Designing an antibody against a CoxS/CutS family subunit

How does an antibody grip a surface where polar backbone, charged side chains and greasy ones lie side by side? Every polar group it buries gives up water and needs a new partner, and every side chain needs room. That is the problem posed by these strands, loops and short stretch of helix on the small subunit of an aerobic-type carbon monoxide dehydrogenase from Rhizobium.

Target: MTLSSKQLSLTINDKAVGPIDVPEAMMMQDFLYEYLNLTGSRMGCGQGICHACTVIVEKDDGALEEMRTCIVGAHWFAGRKVRTVEGHAKRDANGAIMELSPVQQAFIEHFSFQCGYCTPGFVTAASVLLDKLRREPVRRAELEQAITNTLGSHICRCTGYVRYFEAVRDLALQTPGLVKA

Starting antibody Fv: VH: DVQLQESGPSLVKPSQTLSLTCSVTGDTINSGMWSWIRKFPGNRLEYMGYVLGGGITKYNPSLKSRISITRDTSKNQYYLDLNSVTTEDTATYYCANSGFEYWGQGTLVTVSA VL: DIVLTQSPATLSVTPGNSVSLSCRASQSVSDYLHWYQQKSHESPRLLIKYASTLESGIPSRFRGRGRGTRFRLSINSVETEDFGMYFCQQWKSFPVTFGGGTKLEIK

The two are predicted to dock like this:
Amino acid sequence: MTLSSKQLSLTINDKAVGPIDVPEAMMMQDFLYEYLNLTGSRMGCGQGICHACTVIVEKDDGALEEMRTCIVGAHWFAGRKVRTVEGHAKRDANGAIMELSPVQQAFIEHFSFQCGYCTPGFVTAASVLLDKLRREPVRRAELEQAITNTLGSHICRCTGYVRYFEAVRDLALQTPGLVKA
Amino acid sequence: DVQLQESGPSLVKPSQTLSLTCSVTGDTINSGMWSWIRKFPGNRLEYMGYVLGGGITKYNPSLKSRISITRDTSKNQYYLDLNSVTTEDTATYYCANSGFEYWGQGTLVTVSA
Amino acid sequence: DIVLTQSPATLSVTPGNSVSLSCRASQSVSDYLHWYQQKSHESPRLLIKYASTLESGIPSRFRGRGRGTRFRLSINSVETEDFGMYFCQQWKSFPVTFGGGTKLEIK
């Protein structure tokens, strides 16, 4: 029995990709991995619970949303703007990092990296949170709850949630316009 | 900035294989989509095909399986082979990145006896 | 294959005047349409991506409009460096295809 394919065109990390023949049943994570060799999204639970497989999708109004690539088909992303974890850092021709995103830099400064499983999901979620705060700043008293609401569903078995929480809190406080008195 | 540069012979005899190299700097070919396009005399552009970061290729059916696109990720280069060329394959050949925002300078290949 | 038809084939214009170029697709390409400028002996230069988004470094006198099957490229107050060939390109359906071009030349 032959799997049917459909052409897929989309934007990934600010670059037009497609049209590519992609099986209709293929999950986005498998597409990113096998077709594009974008391996930063990780298979964690395979059930969408741990959020290790998430990417960012830009909505029509420019707001960012997390999407779990392990349970969402590649074709759902047709015509959409997607950012994978690879697209957060700027790199040179050899693949060496030239510039980290503010979130990635904050995670390094707080020694948040203990294993590779959790970090892509936390980078994604924190990036979405900071975008939301830029649009709708919160009061200082509300900051910790906003971080917990965003990061609390991400499962980390290595480093512990606390270091990611602290990195995001400190970054939000250091970034003008995200937190109001 | 991403830069692409085509290289290879400028003259190829009919029935031979046209072989070109695209050298890429400022990005890795290990991910994304990497293309070959040609421009005929008279300003007609033809998309030839791509290779993806995962190694998958797709070719314009107009080339009737004469085309092969390969890559060497350790050199950050990808290649075009066009078999059994005729004078109708005389064109300027370009490589281009994902997004089509960066193109090589183009290399004119003349197919002549 | 999706055919892109550009009109007019040639546009003669005095610098300082404004022009508009047409690109029509044989079937819907949504907004998966790019515009390029190509001068003699140069590679194509991306001007407009996704039908209407100006590429970084391109002057604001260039504007793209359209969706589906009808697209236009406008140049307000044409400058001498704007003369050359203009192509549209769709990337909705394989194979990727290009229009036949519009030559913009001095009147």

All structures and binding outcomes here are computed, and none has been tested by experiment. Numbering runs sequentially along each chain. Antibody residues are marked heavy-chain or light-chain, and unmarked residues belong to the target. Each mutant is made from, and compared with, the best so far, called the working design.

1. Light-chain Trp91 lies against Ser9, Leu10 and Ala16, its backbone hydrogen-bonded to Ser9. Is a colleague right to expect weaker binding from Trp91Asn? Prediction: yes, far weaker. The mutant finds no reliable placement, suggesting that the starting design depends on the large ring. Tryptophan stays.

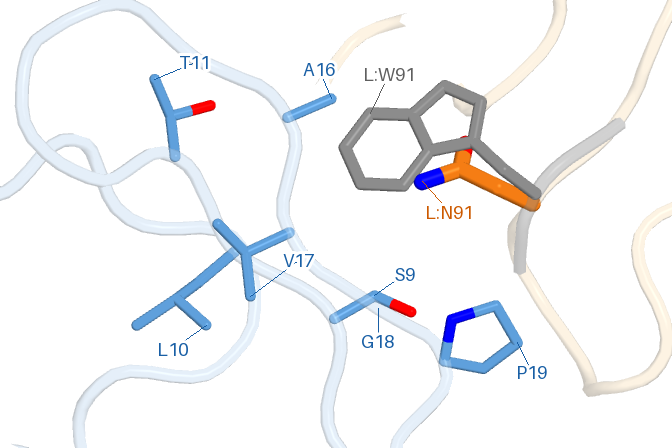
Light-chain Trp91Asn, overlaid on the earlier pose near Ser9, Leu10 and Ala16, with the old side chain gray, the new orange and target residues blue. The close-ups each come from a single predicted structure, whose polar contacts are dashed; a bond that most other predictions lack is treated as absent in the text.

2. Heavy-chain Gly99 makes a backbone-to-backbone hydrogen bond with Ala16. What would you expect Gly99Asp to do to binding? Prediction: weaken it. No dependable pose emerges, perhaps because so close an approach leaves little room for a side chain. Glycine stays.

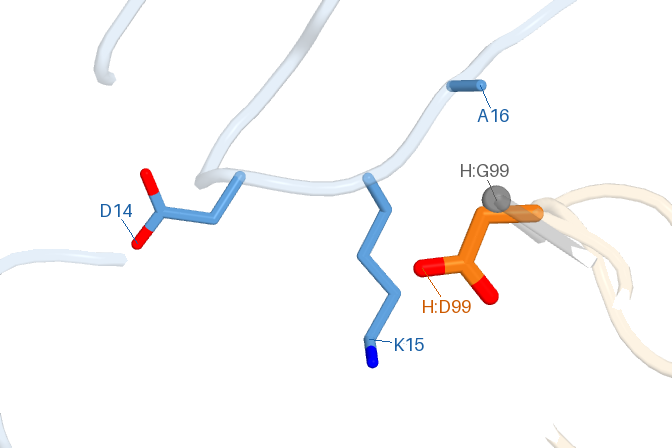
Heavy-chain Gly99Asp beside Asp14, Lys15 and Ala16.

3. Light-chain Tyr50 hydrogen-bonds to Thr11. Would you sort Tyr50Trp as predicted stronger, weaker or unchanged? Prediction: stronger. Tryptophan keeps a bond to Thr11 and also rests on Leu10 and Gly79, so its broader ring probably buries more surface without sacrificing a polar partner. The mutation is kept.

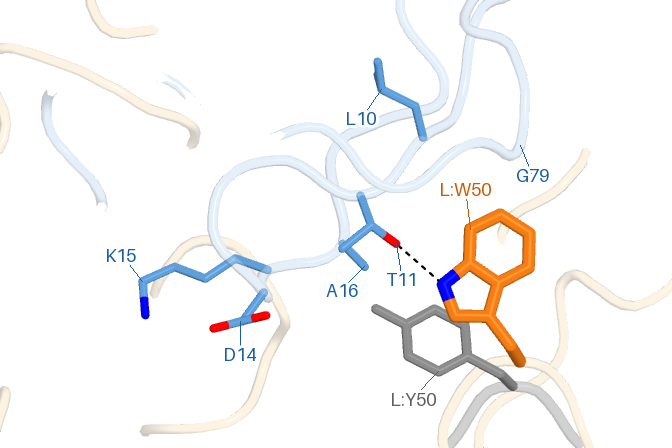
Light-chain Tyr50Trp beside Leu10, Thr11 and Gly79.

4. Heavy-chain Ser31 touches Asn37 and Leu38. What is the expected effect of Ser31Ile? Prediction: neutral. Isoleucine touches just Leu38, and its extra carbon apparently buys little. Serine stays.

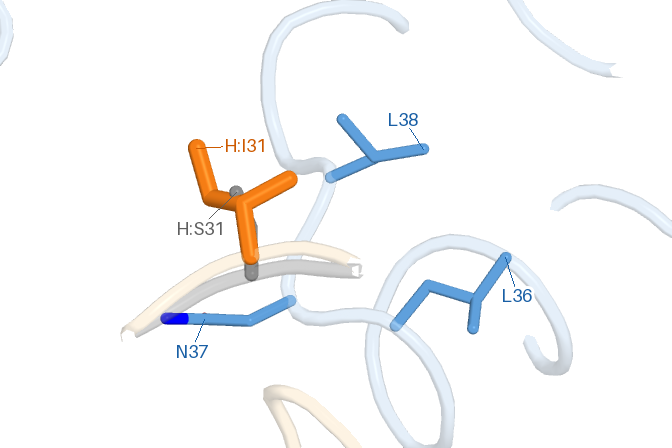
Heavy-chain Ser31Ile beside Asn37 and Leu38.

5. Heavy-chain Gly32 bonds backbone to backbone with Leu36. A colleague expects Gly32Phe to bind more poorly; do you agree? Prediction: it binds more strongly. The bond survives, and the ring settles among Ile12, Asn13, Lys15, Val17 and Leu38, probably filling a largely nonpolar hollow. Heavy-chain Ser31 gains a bond to Asn37 as heavy-chain Asn30 loses one, and light-chain Trp50 leaves Leu10. This becomes the working design.

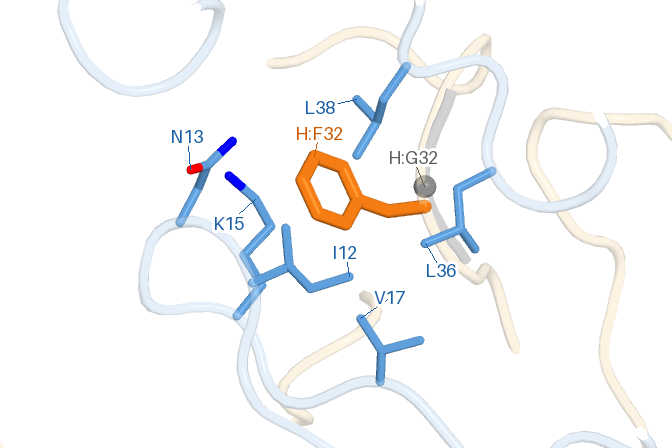
Heavy-chain Gly32Phe among Ile12, Lys15, Val17 and Leu38.

6. Heavy-chain Asp27 forms a salt bridge with Lys15, heavy-chain Met33 touches Gly18, and heavy-chain Gly99 now grazes Ala16. Light-chain Phe94 covers Pro19, its backbone bonded to Gln7. What would you expect from heavy-chain Asp27Arg, Met33Leu and Gly99Thr with light-chain Phe94Asn? Prediction: much weaker binding, with no settled pose. Charge reversal near Lys15, crowding at Ala16 or exposing Pro19 could each contribute, but their shares cannot be separated. None is kept.

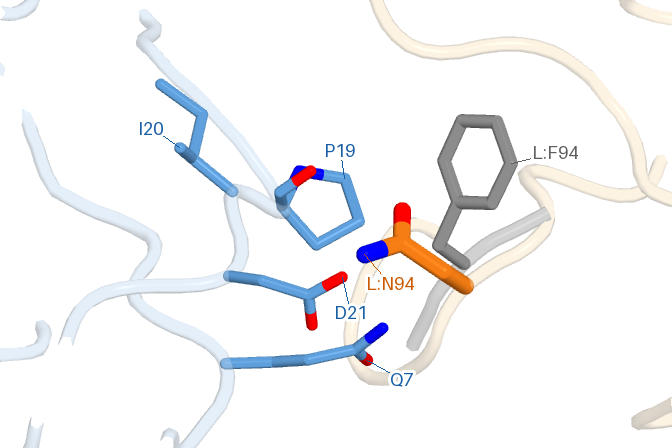
Light-chain Phe94Asn, overlaid on the earlier pose near Gln7 and Pro19.

7. Heavy-chain Ser31 now hydrogen-bonds to the Asn37 backbone. In this setting, is Ser31Ile predicted stronger, weaker or unchanged? Prediction: essentially unchanged. Isoleucine leans on Asn37 and Leu38, and a few contacts appear elsewhere, perhaps just offsetting the lost bond. Serine stays.

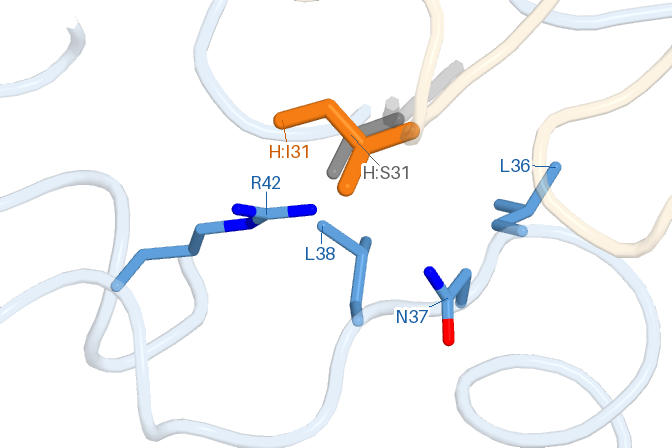
Heavy-chain Ser31Ile beside Leu36, Asn37 and Leu38.

8. Heavy-chain Ser98 touches Lys15 and hydrogen-bonds to the Ala16 backbone. What verdict describes the expected effect of Ser98Arg? Prediction: negative, and strongly so. Arginine still touches Lys15 but lacks the bond. A bulky positive group next to lysine is the likely trouble, and the mutation is dropped.

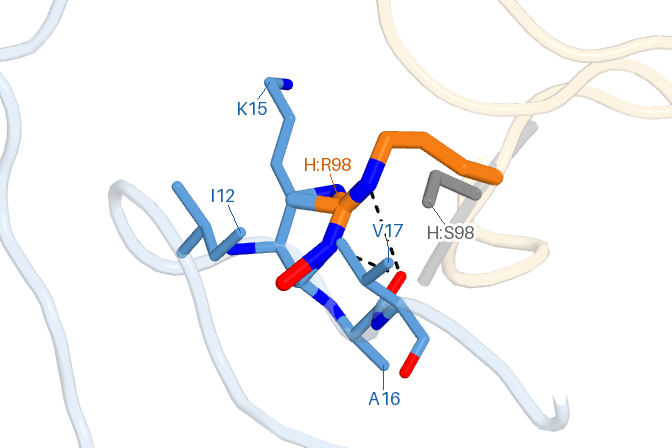
Heavy-chain Ser98Arg beside Lys15 and Ala16.

9. Heavy-chain Glu101, initially paired with Lys15, now only brushes Asp14. Is a colleague right to expect poorer binding from Glu101Leu? Prediction: no, binding is comparable. Leucine makes no lasting contact, and the glutamate probably contributes little in this pose. The working design stands.

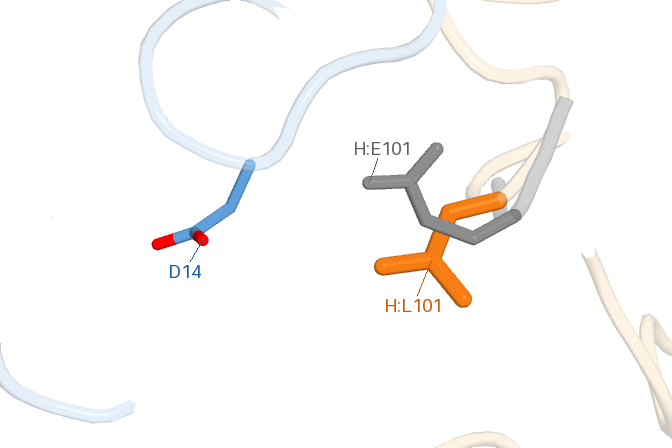
Heavy-chain Glu101Leu near Asp14.

10. Heavy-chain Asn30 and Ser31 bond to Asn37, heavy-chain Ser98 meets Lys15 and Ala16, and light-chain Trp91 meets Ser9 and Ala16. What would you expect from heavy-chain Asn30Ser, Ser31Ile and Ser98Gly with light-chain Trp91Asn? Prediction: stronger binding. Heavy-chain Ser30 and light-chain Asn91 retain their positions' backbone bonds, heavy-chain Ile31 rests on Asn37 and Leu38, and heavy-chain Gly98 skims Ala16 and Gly18. Heavy-chain Met33 gains Val17 and Ile20, heavy-chain Glu101 reaches Lys15, and heavy-chain Phe32 leaves Val17. Smaller side chains may let the loops reseat, which could explain why light-chain Asn91 is now tolerated. No single mutation can be credited, and all four are kept.

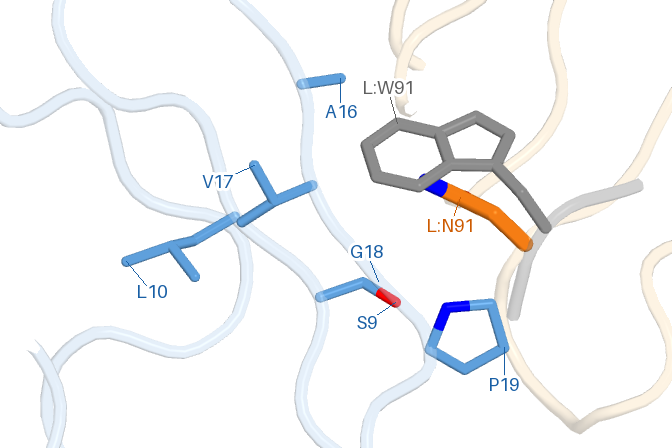
Light-chain Trp91Asn beside Ser9, Leu10 and Ala16.

11. Heavy-chain Leu52 sits against Ile20 and Tyr35. Does Leu52Met belong with the predicted stronger, weaker or unchanged binders? Prediction: weaker. Methionine touches the same partners, so contacts do not explain the loss, though its greater flexibility may carry a cost. Leucine stays.

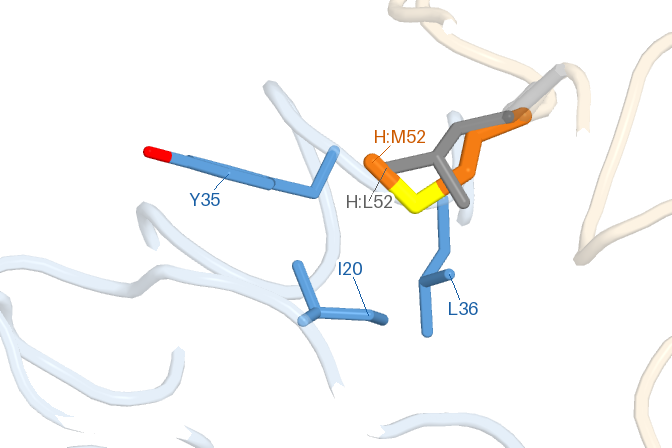
Heavy-chain Leu52Met beside Ile20 and Tyr35.

12. Light-chain Ser93 hydrogen-bonds to Gln7. What should Ser93Asp do to modelled binding? Prediction: nothing. Aspartate only skirts Gln7 and Pro19, suggesting that the bond is worth little. Serine remains.

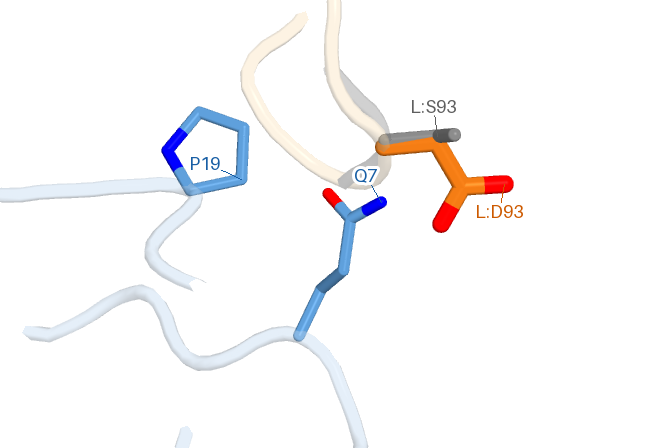
Light-chain Ser93Asp near Gln7 and Pro19.

13. Heavy-chain Gly99 again bonds to the Ala16 backbone. Would you side with a colleague who expects Gly99Ile to bind more poorly? Prediction: your colleague is right. Isoleucine keeps the bond and presses on Ala16, but heavy-chain Met33 loses Ile20, while heavy-chain Asp27 pairs with Lys15. As with aspartate, a side chain here may disturb the fit. Glycine stays.

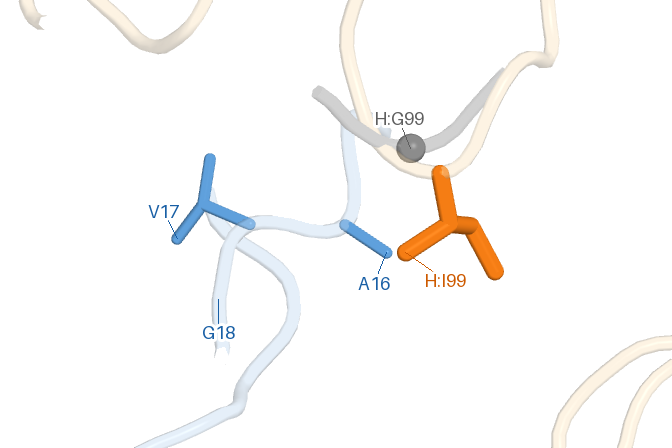
Heavy-chain Gly99Ile beside Ala16, Val17 and Gly18.

14. Light-chain Thr53 scarcely reaches Lys81. What, if anything, would you expect Thr53Tyr to do to binding? Prediction: probably nothing. The ring lies against Lys81, but contact with a flexible, peripheral lysine likely earns little. Threonine stays.

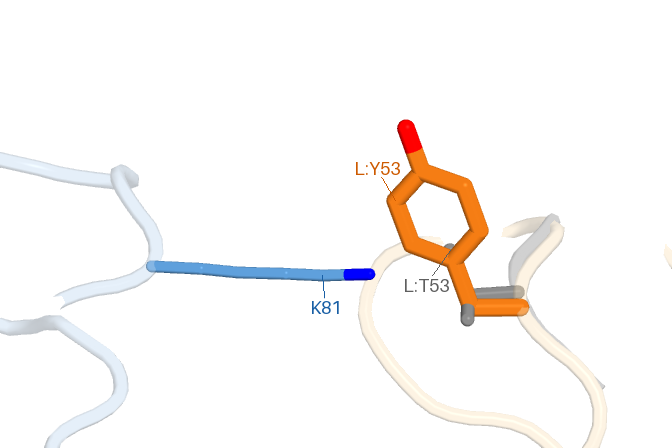
Light-chain Thr53Tyr beside Lys81.

15. Light-chain Ser93 still bonds to Gln7. Is Ser93Gly predicted stronger, weaker or unchanged? Prediction: about unchanged. Glycine makes only glancing contact with Gln7 and Pro19, and heavy-chain Asp27 pairs with Lys15. The bond again seems dispensable, and the working design stands.

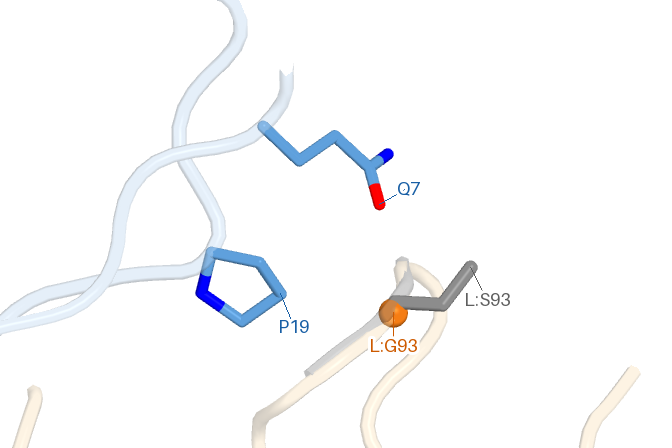
Light-chain Ser93Gly near Gln7 and Pro19.

16. Heavy-chain Tyr50 grazes Pro19, Ile20 and Asp21, and heavy-chain Gly53 grazes Tyr35, Leu36 and Asn37. Heavy-chain Glu101 touches Lys15 and bonds to the Ala16 backbone, while light-chain Tyr32 covers Ser9 and bonds to the Gly79 backbone. What is the expected effect of heavy-chain Tyr50Arg, Gly53Arg and Glu101Asp with light-chain Tyr32Met? Prediction: negative, by a wide margin. No credible pose forms. Crowding by arginines or lost hydrogen bonds could be responsible, though no mutation is isolated. All are dropped.

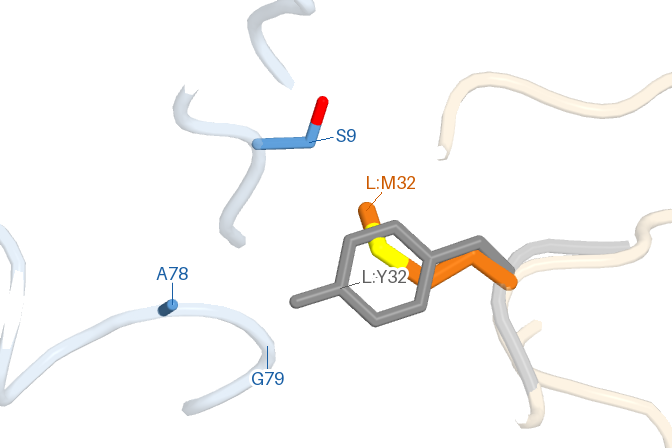
Light-chain Tyr32Met, overlaid on the earlier pose near Ser9, Ala78 and Gly79.

17. Heavy-chain Ile31 rests on Asn37 and Leu38, heavy-chain Gly54 bonds to the Tyr35 backbone, heavy-chain Gly98 skims Ala16 and Gly18, and light-chain Asn91 bonds to Ser9. Is a colleague right to expect poorer binding from heavy-chain Ile31Arg, Gly54Ser and Gly98Ser with light-chain Asn91Trp? Prediction: yes. Heavy-chain Arg31 retains only Leu38. Heavy-chain Ser54 adds bonds to Glu34 and Tyr35, and heavy-chain Ser98 and light-chain Trp91 recover their old contacts. However, heavy-chain Met33 loses Val17 and Ile20, and heavy-chain Gly99 loses its Ala16 bond. The added bulk may collectively undo the closer seating, and the set is rejected.

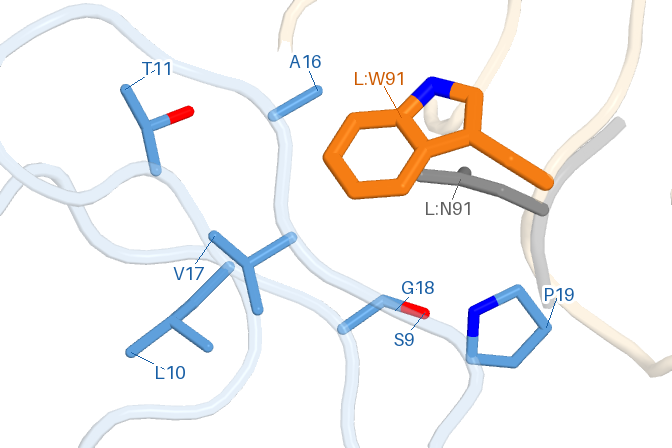
Light-chain Asn91Trp beside Ser9, Leu10, Ala16 and Val17.

The best design overall is mutant 10, carrying heavy-chain Asn30Ser, Ser31Ile, Gly32Phe and Ser98Gly with light-chain Tyr50Trp and Trp91Asn. It is predicted to bind far better than the start, with moderate confidence in the modelled interface.

Final design: VH: DVQLQESGPSLVKPSQTLSLTCSVTGDTISIFMWSWIRKFPGNRLEYMGYVLGGGITKYNPSLKSRISITRDTSKNQYYLDLNSVTTEDTATYYCANGGFEYWGQGTLVTVSA VL: DIVLTQSPATLSVTPGNSVSLSCRASQSVSDYLHWYQQKSHESPRLLIKWASTLESGIPSRFRGRGRGTRFRLSINSVETEDFGMYFCQQNKSFPVTFGGGTKLEIK

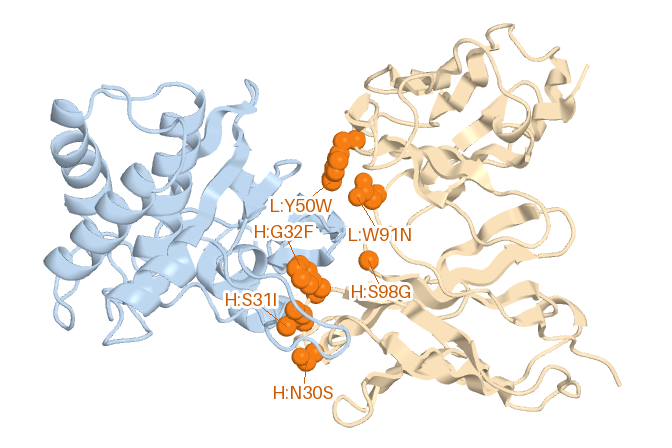
The final complex, with the target pale blue, the antibody pale orange and side chains that differ from the start as orange spheres.

What does this target want? The predictions favor aromatic side chains at two places: heavy-chain Phe32 against Ile12, Lys15 and Leu38, and light-chain Trp50 over Leu10 and Gly79, bonded to Thr11. They prefer leucine to methionine at heavy-chain 52, against Ile20 and Tyr35, and glycine at heavy-chain 99, beside Ala16. Small residues at heavy-chain 98 and light-chain 91 are favored only as part of a combination, in which heavy-chain Met33 reaches Val17 and Ile20.

Hydrogen bonds to the backbone of Ala16, Tyr35, Leu36 and Gly79, and a salt bridge from heavy-chain Lys58 to Asp21, also support the modelled interface. Heavy-chain 31 and light-chain 53 and 93 tolerate the substitutions tried singly. The predictions argue against arginine at heavy-chain 98, added bulk at heavy-chain 99 and removing light-chain Trp91 from the starting design on its own.